The site on DNA polymerase III subunit chi posed a problem of mixed chemistry. Exposed aromatic and aliphatic side chains lay among acids, bases and backbone carbonyls, so a binder had to cover greasy surface while satisfying the polar groups around it.

Target sequence: MTRIDFYVLANNDPLARLQLVCKLAEKAIGQNQKVLIHSDSDEQLITLDQTLWDFRALSFIAHQLLPANHVFSTSDNDPVHLSTGAPAPDRTLLINLAEQVPPFFSRFERTLEVINEEPDVQSAGRLRYRFYQQRGYPLHHHKI

Starting minibinder: MTEEELAEEALEELISEGGEVTENDVRLVYNFSKGVVRKYKRKGRTISYSSEAKENAREIVEKIKELAKQ

The predicted pose of the binder on its target:
């Protein structure tokens, strides 16, 4: 059963939220996790692609921005994938930025939810929290 | 310099420190070397085989150590 971790930021800055996503991805790589960062928005993933290079001086995170219907091969072996689509089979950690819980969330060892004080992010996050809670998933809550 | 060549430099640097080198350490060396080479490519450059390669290798080792403390 996937473990669910909610990371809650006490601000409404969209860039700070994406910077936390980058820090969480970096920690996951250090723990031997293969990451999918998933969003509904191609624009948000393009910003994340740039932020992954720039969020700290010693950022060395190899990553791929992939199309939603990407056909996976052995060449797709970067530790981080960015996609609006489904995961490669080897992904073990999901970072979810999408409005709804993705249908594939339960394939992962862990699902990370990253929430800030933006009204739409909070509203969608409460619904996703209730989704996990009602189904008995292990929930953990982290204030940032 | 290629991703694999930088990884070999970084692995040699890590080994030279005298500690045990785990399978996870090797995996991180290769993943971070890939990232470093791509970061240079985004700036329109390649890594030279001289002191620049050694400096990047040391930075990769420093990053691995930093993550181990988390």
């Amino acid at each position: 059963m996937t473990r669910i971790d909610f990371y809650v930021l006490a601000n409404n800055d969209p860039l700070a939220r994406l910077q936390l996503v980058c820090k969480l991805a970096e920690k996951a790589i250090g723990q031997n996790q293969k990451v999918l960062i998933h969003s509904d928005s191609d624009e948000q993933l393009i910003t994340l692609d740039q932020t992954l290079w720039d969020f700290r001086a010693l950022s060395f995170i190899a990553h791929q921005l992939l199309p939603a219907n990407h056909v996976f091969s052995t060449s797709d072996n970067d530790p981080v994938h960015l996609s609006t689509g489904a995961p490669a089979p080897d992904r073990t950690l999901l970072i979810n930025l999408a409005e709804q819980v993705p249908p594939f969330f339960s394939r992962f060892e862990r699902t990370l939810e990253v929430i800030n004080e933006e009204p739409d992010v909070q509203s969608a996050g409460r619904l996703r929290y209730r989704f996990y809670q009602q189904r008995g998933y292990p929930l953990h809550h982290h204030k940032i | 310099m290629t991703e694999e060549e930088l990884a070999e430099e970084a692995l040699e640097e890590l080994i030279s420190e005298g500690g045990e080198v785990t399978e996870n350490d090797v995996r991180l060396v290769y993943n971070f070397s890939k990232g470093v080479v791509r970061k240079y490519k985004r700036k329109g450059r390649t890594i030279s085989y001289s002191s620049e390669a050694k400096e990047n290798a040391r930075e990769i080792v420093e990053k691995i150590k930093e993550l181990a403390k988390q």

The 70-residue binder met this site with its second and third helices. Nothing was assayed: all structures and effects on binding were model predictions. Each mutant was built from, and compared with, the best design so far, called the incumbent.

## Mutant 1: E59Q

Under E59Q, the interface was predicted to become much weaker. The binder's E59, in helix 3, had rested against the target's L58 and F60. A neutral amide might seem to suit those nonpolar neighbors, but the mutant could not be placed reliably, leaving the loss unexplained.

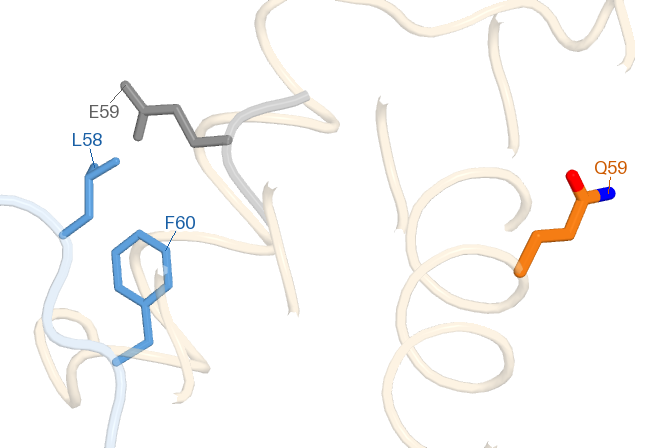
E59Q overlaid on the earlier pose near target L58 and F60, with the old side chain gray, the new one orange and target residues blue. Each close-up shows one of several predicted models, with close polar atoms joined by dashes; a bond that most other predictions lack is treated as absent in the text.

## Mutant 2: F32I/G35A

For predicted binding, F32I/G35A was harmful. In binder helix 2, F32 had bridged the target's I29 and F60, whereas isoleucine reached only F60. The binder's G35 had grazed target W53, F60 and A62; alanine pressed against these and I61. Either substitution could have been responsible.

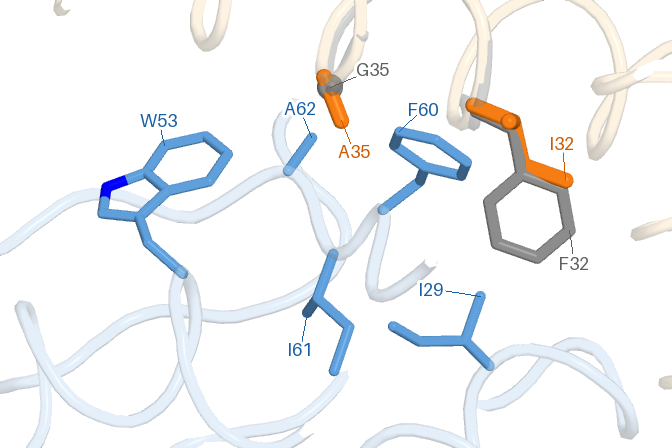
F32I/G35A with target I29, W53, F60, I61 and A62.

## Mutant 3: R27M/F32W

Checked in silico, R27M/F32W looked like a large downgrade. Methionine gave up the hydrogen bond from binder R27, in helix 2, to target N32, while tryptophan added bulk where the binder had met target I29 and F60. With no dependable pose, neither could be singled out.

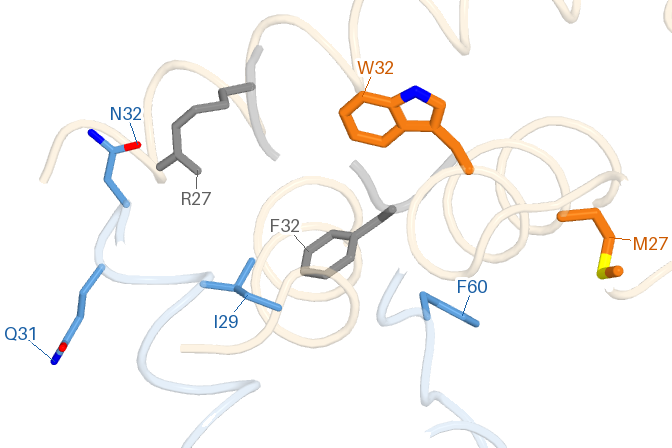
R27M/F32W overlaid on the earlier pose near target I29, Q31, N32 and F60.

## Mutant 4: E3D

E3D was predicted to weaken the interface greatly. The binder's E3, in helix 1, had no lasting target contact, so contacts did not explain why the pose became uncertain. Aspartate's poorer helix propensity was one possibility.

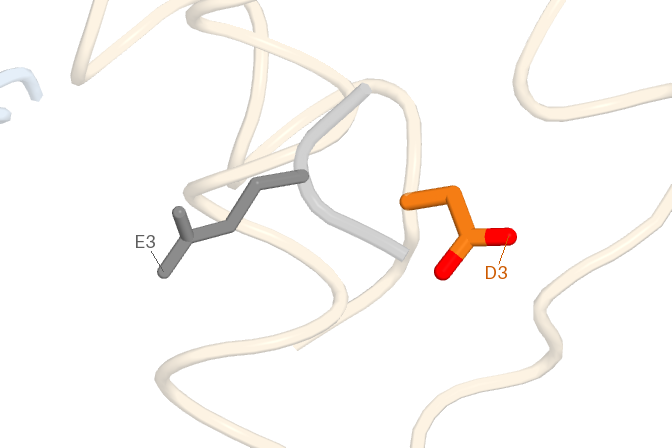
E3D overlaid on the earlier pose, with no target residue near enough to draw.

## Mutant 5: G35A

G35A alone hurt predicted binding. The binder's new methyl group met target F60, I61 and A62, which glycine had at most brushed. More contact was thus no guarantee of improvement: glycine probably let helix 2 sit closer to the target.

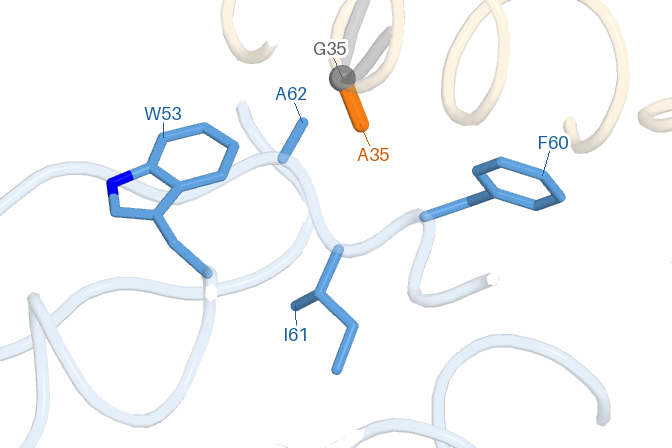
G35A with target W53, F60, I61 and A62.

## Mutant 6: E59I/L67T

In silico, E59I/L67T came out far behind. Binder E59 had touched target L58 and F60, and binder L67 had covered target G30. Both replacements were beta-branched and might have unsettled helix 3, but no trustworthy pose emerged to support that idea.

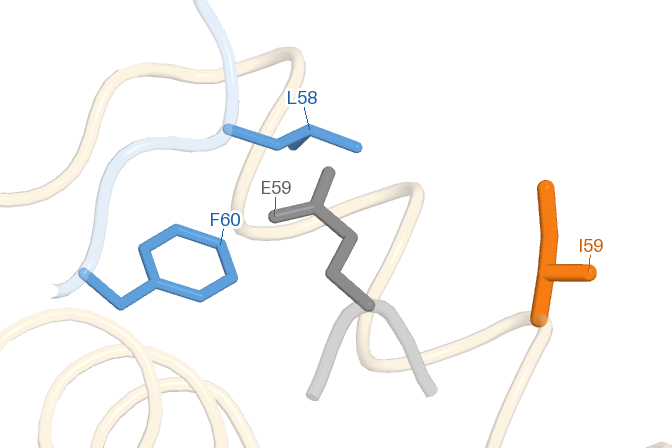
E59I overlaid on the earlier pose near target L58 and F60.

## Mutant 7: R27E

Under R27E, the modelled interface became much weaker. Reversing the charge removed the binder arginine that had lain against target N32 and hydrogen-bonded to it. The placement was too uncertain to show what glutamate did instead.

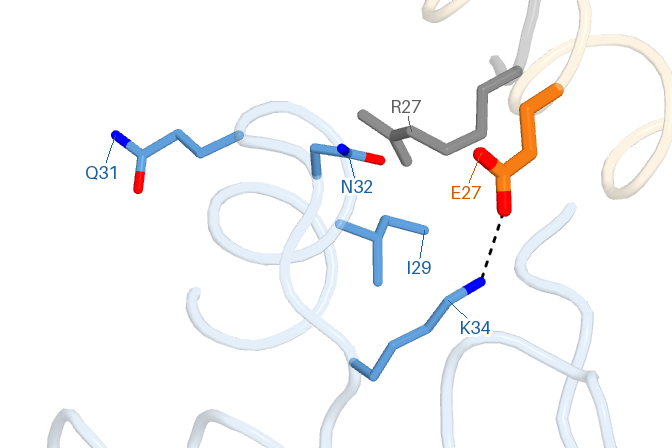
R27E with target I29, Q31, N32 and K34.

## Mutant 8: R42G

For predicted binding, R42G was very harmful, and the pose became unreliable. The binder's R42, in helix 2, had hydrogen-bonded to target Q50 and leaned on W53. Glycine could do neither and probably also loosened the helix.

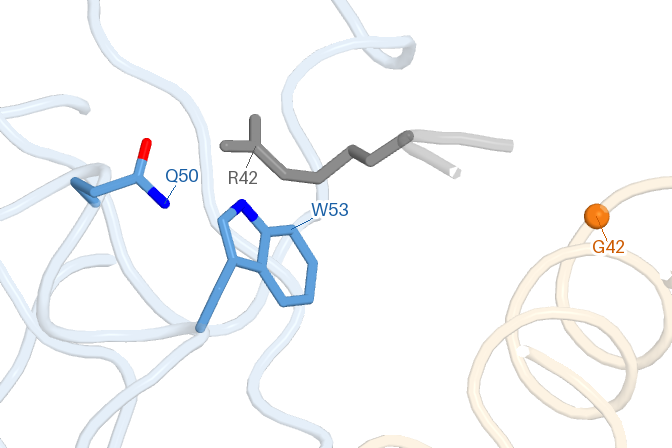
R42G overlaid on the earlier pose near target Q50 and W53.

## Mutant 9: K39I/I60F

K39I/I60F looked like a severe downgrade in silico, with no convincing pose. Binder K39, in helix 2, had lain on target W53 while hydrogen-bonding to the backbone of W53, A57 and S59, bonds that an isoleucine side chain cannot make. Binder I60, in helix 3, had only skimmed target F60. The blame could not be divided.

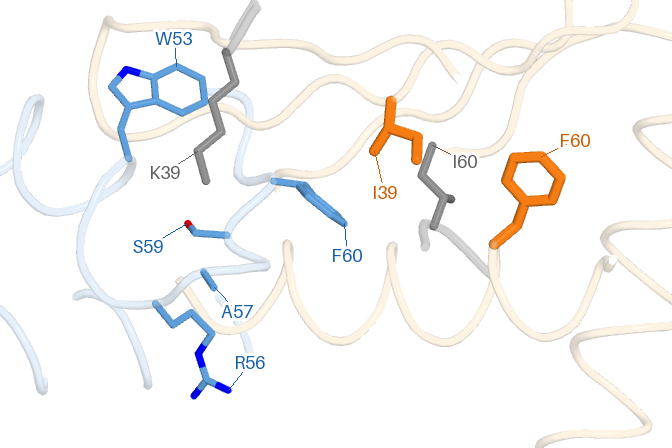
K39I/I60F overlaid on the earlier pose near target W53, R56, A57, S59 and F60.

## Mutant 10: F32I

With F32I alone, the interface was predicted to become far weaker, and the binder could not be positioned with confidence. Its phenyl ring had probably been needed to span target I29 and F60. Why the loss had been milder alongside G35A was unclear.

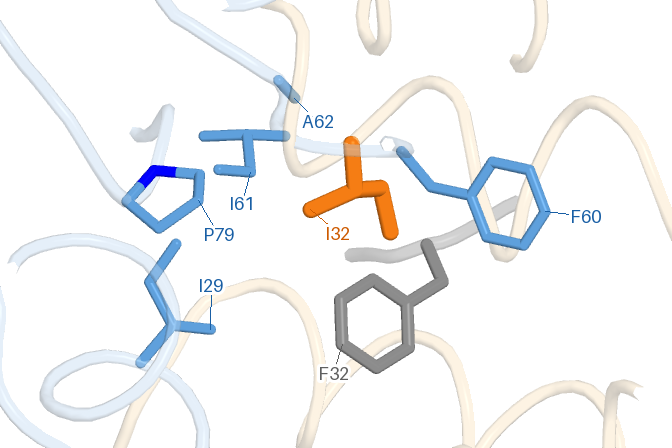
F32I overlaid on the earlier pose near target I29, F60, I61, A62 and P79.

## Mutant 11: R27E/Y30K

For predicted binding, R27E/Y30K was beneficial, and this mutant became the incumbent. Binder E27 lost arginine's hydrogen bond to target N32 but stayed against it and formed a salt bridge with target K34. Binder L28 also reached target N32, and binder K63 hydrogen-bonded to the backbone of target L58.

Neither tyrosine nor lysine at binder position 30 held a target contact, yet R27E alone had fared badly. Lysine, about a helical turn away, may have stabilized the glutamate or offset its charge, although Y30K was never tried alone.

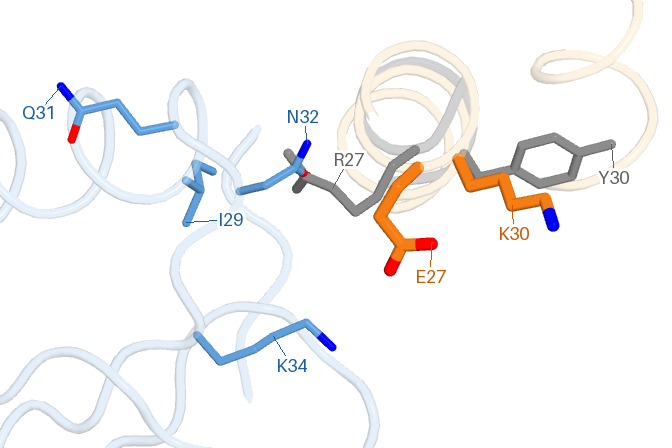
R27E/Y30K with target I29, Q31, N32 and K34.

## Mutant 12: G35A

Checked in silico on the new incumbent, G35A was a downgrade. Alanine again met target F60, I61 and A62. Despite some gains elsewhere, binder N24, E27 and L28 lost contacts with target N32, suggesting that the methyl group had shifted helix 2.

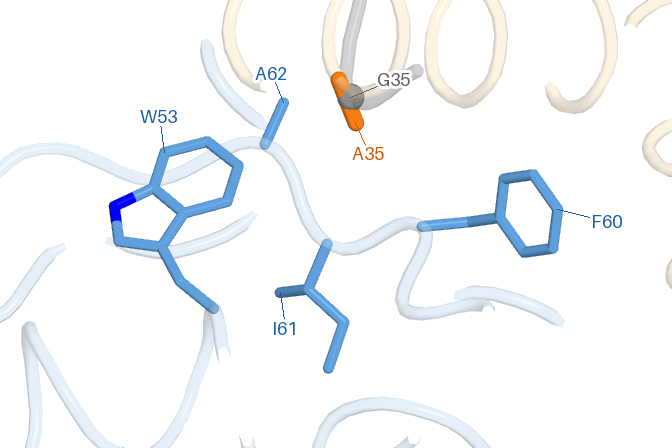
G35A with target W53, F60, I61 and A62.

## Mutant 13: E59Q

Under E59Q, the interface was predicted to become stronger, and the substitution joined R27E/Y30K in the incumbent. Binder position 59 touched target F60 both before and after, so contacts did not explain the gain. Removing a charge beside the ring may have helped, but only in this background, since the same substitution had badly hurt the starting design.

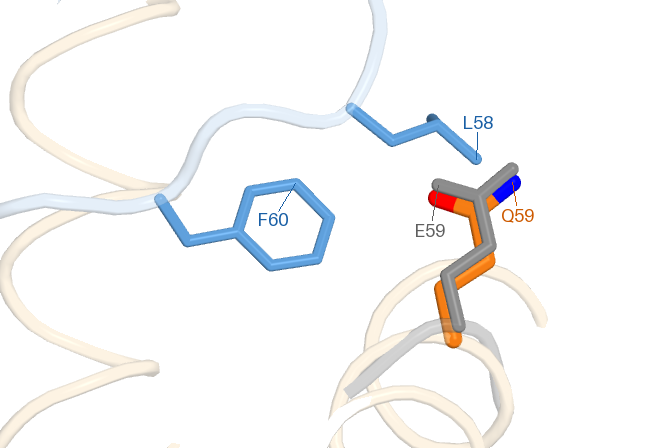
E59Q with target L58 and F60.

## Mutant 14: R42K

R42K was harmful to predicted binding. In the incumbent, binder R42 lay on target W53 and formed a salt bridge with D54. Lysine kept the first contact but lost the second, suggesting that arginine's reach and broad charged tip mattered beyond its charge alone.

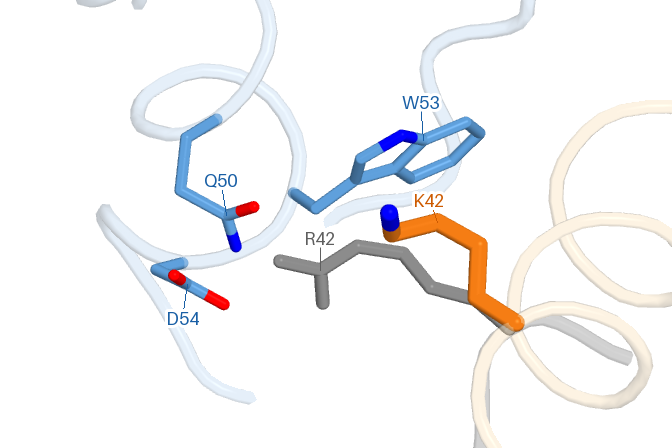
R42K with target Q50, W53 and D54.

## Mutant 15: G35A/Y49P

In silico, G35A/Y49P looked like a step down. Binder position 49, in a loop, had no persistent target contact as either residue. Alanine once more pressed on target F60, I61 and A62, while binder E27 and L28 left target N32 and binder K39 lost its hydrogen bond to the backbone of target R56. This resembled G35A alone, leaving proline's share unknown.

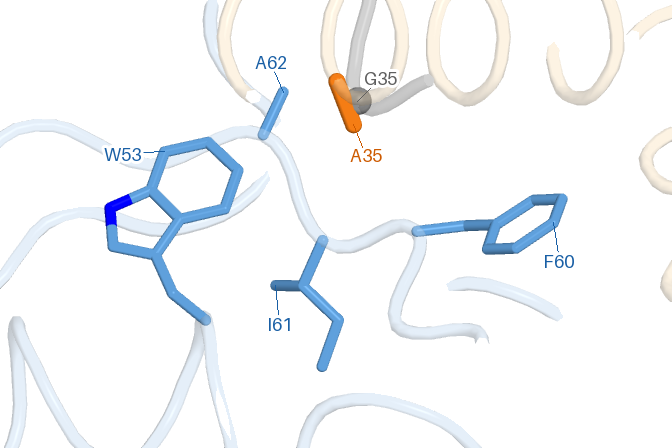
G35A with target W53, F60, I61 and A62.

## Mutant 16: R58E

Under R58E, the computed interface became much weaker. Neither side chain at this position in binder helix 3 engaged the target consistently. The charge reversal may have disturbed the binder's own electrostatics, but the contacts offered no explanation.

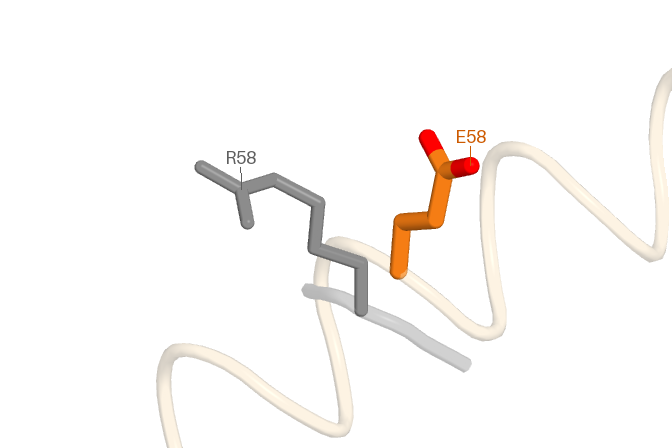
R58E with the old binder overlaid on the new pose and no target residue near enough to draw.

## Mutant 17: I60F

For predicted binding, I60F was highly damaging. The binder's isoleucine had brushed target F60, but phenylalanine made no lasting target contact. Although binder K39 gained contacts, binder Q59 and K63 left target F60, and binder L67 left target E26. The larger ring probably displaced helix 3.

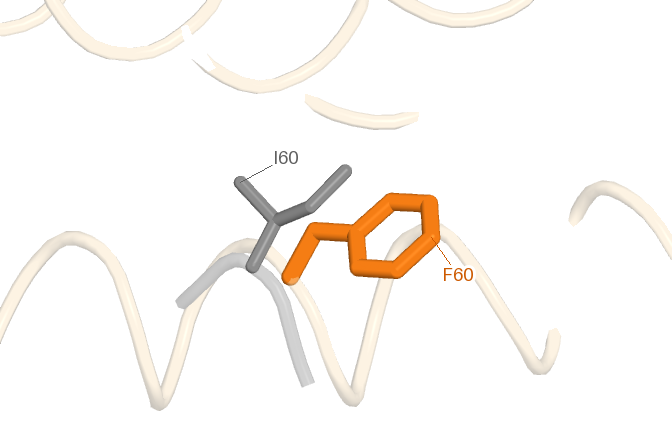
I60F, with no target residue near enough to draw.

## Mutant 18: K34N

Checked in silico, K34N was a major downgrade. The binder's K34, in helix 2, had lain on target A62, hydrogen-bonded to N77 and formed a salt bridge with D78. Asparagine offered only a hydrogen bond to D78, and was probably too short and lacked the charge to replace lysine.

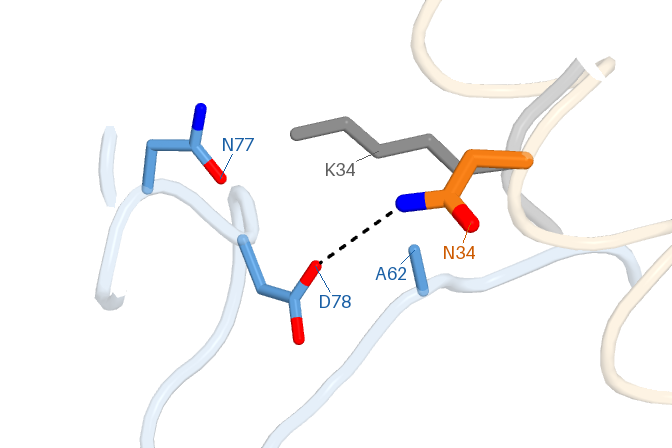
K34N with target A62, N77 and D78.

## What the predictions favor

The best design was mutant 13, carrying R27E/Y30K/E59Q. It had a confidently modelled interface and was predicted to bind far better than the starting design.

Final sequence: MTEEELAEEALEELISEGGEVTENDVELVKNFSKGVVRKYKRKGRTISYSSEAKENARQIVEKIKELAKQ

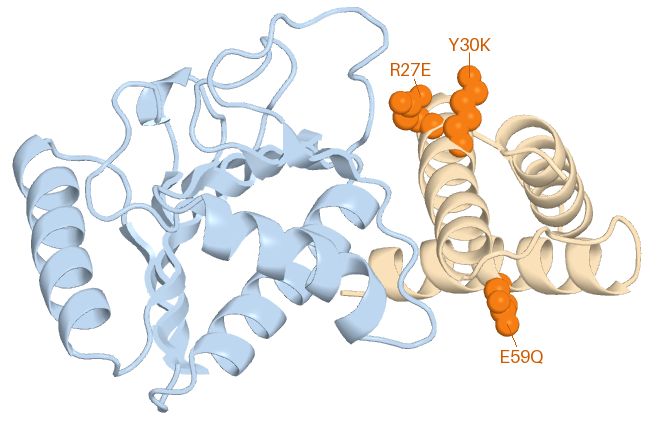
The final complex, with the target pale blue, the binder pale orange and side chains that differ from the start as orange spheres.

The predictions favored a close-fitting helix 2, with phenylalanine at binder position 32 spanning target I29 and F60, and glycine at 35. Long basic side chains carried the polar rim: binder K34 toward target N77 and D78, and binder R42 across target W53 to D54. Binder R38 and K39 also lay on target W53, reaching D78 and backbone carbonyls respectively, though neither was tested alone. Glutamate at binder position 27 suited target K34, but was favored only together with Y30K. In helix 3, glutamine at binder position 59 was preferred beside target F60 once that pair was present.

The predictions argued against adding bulk at binder positions 35 or 60, replacing the ring at 32 with isoleucine, shortening the side chains at 34 or 42, and assuming that positions away from the target, such as 3 and 58, were free to change.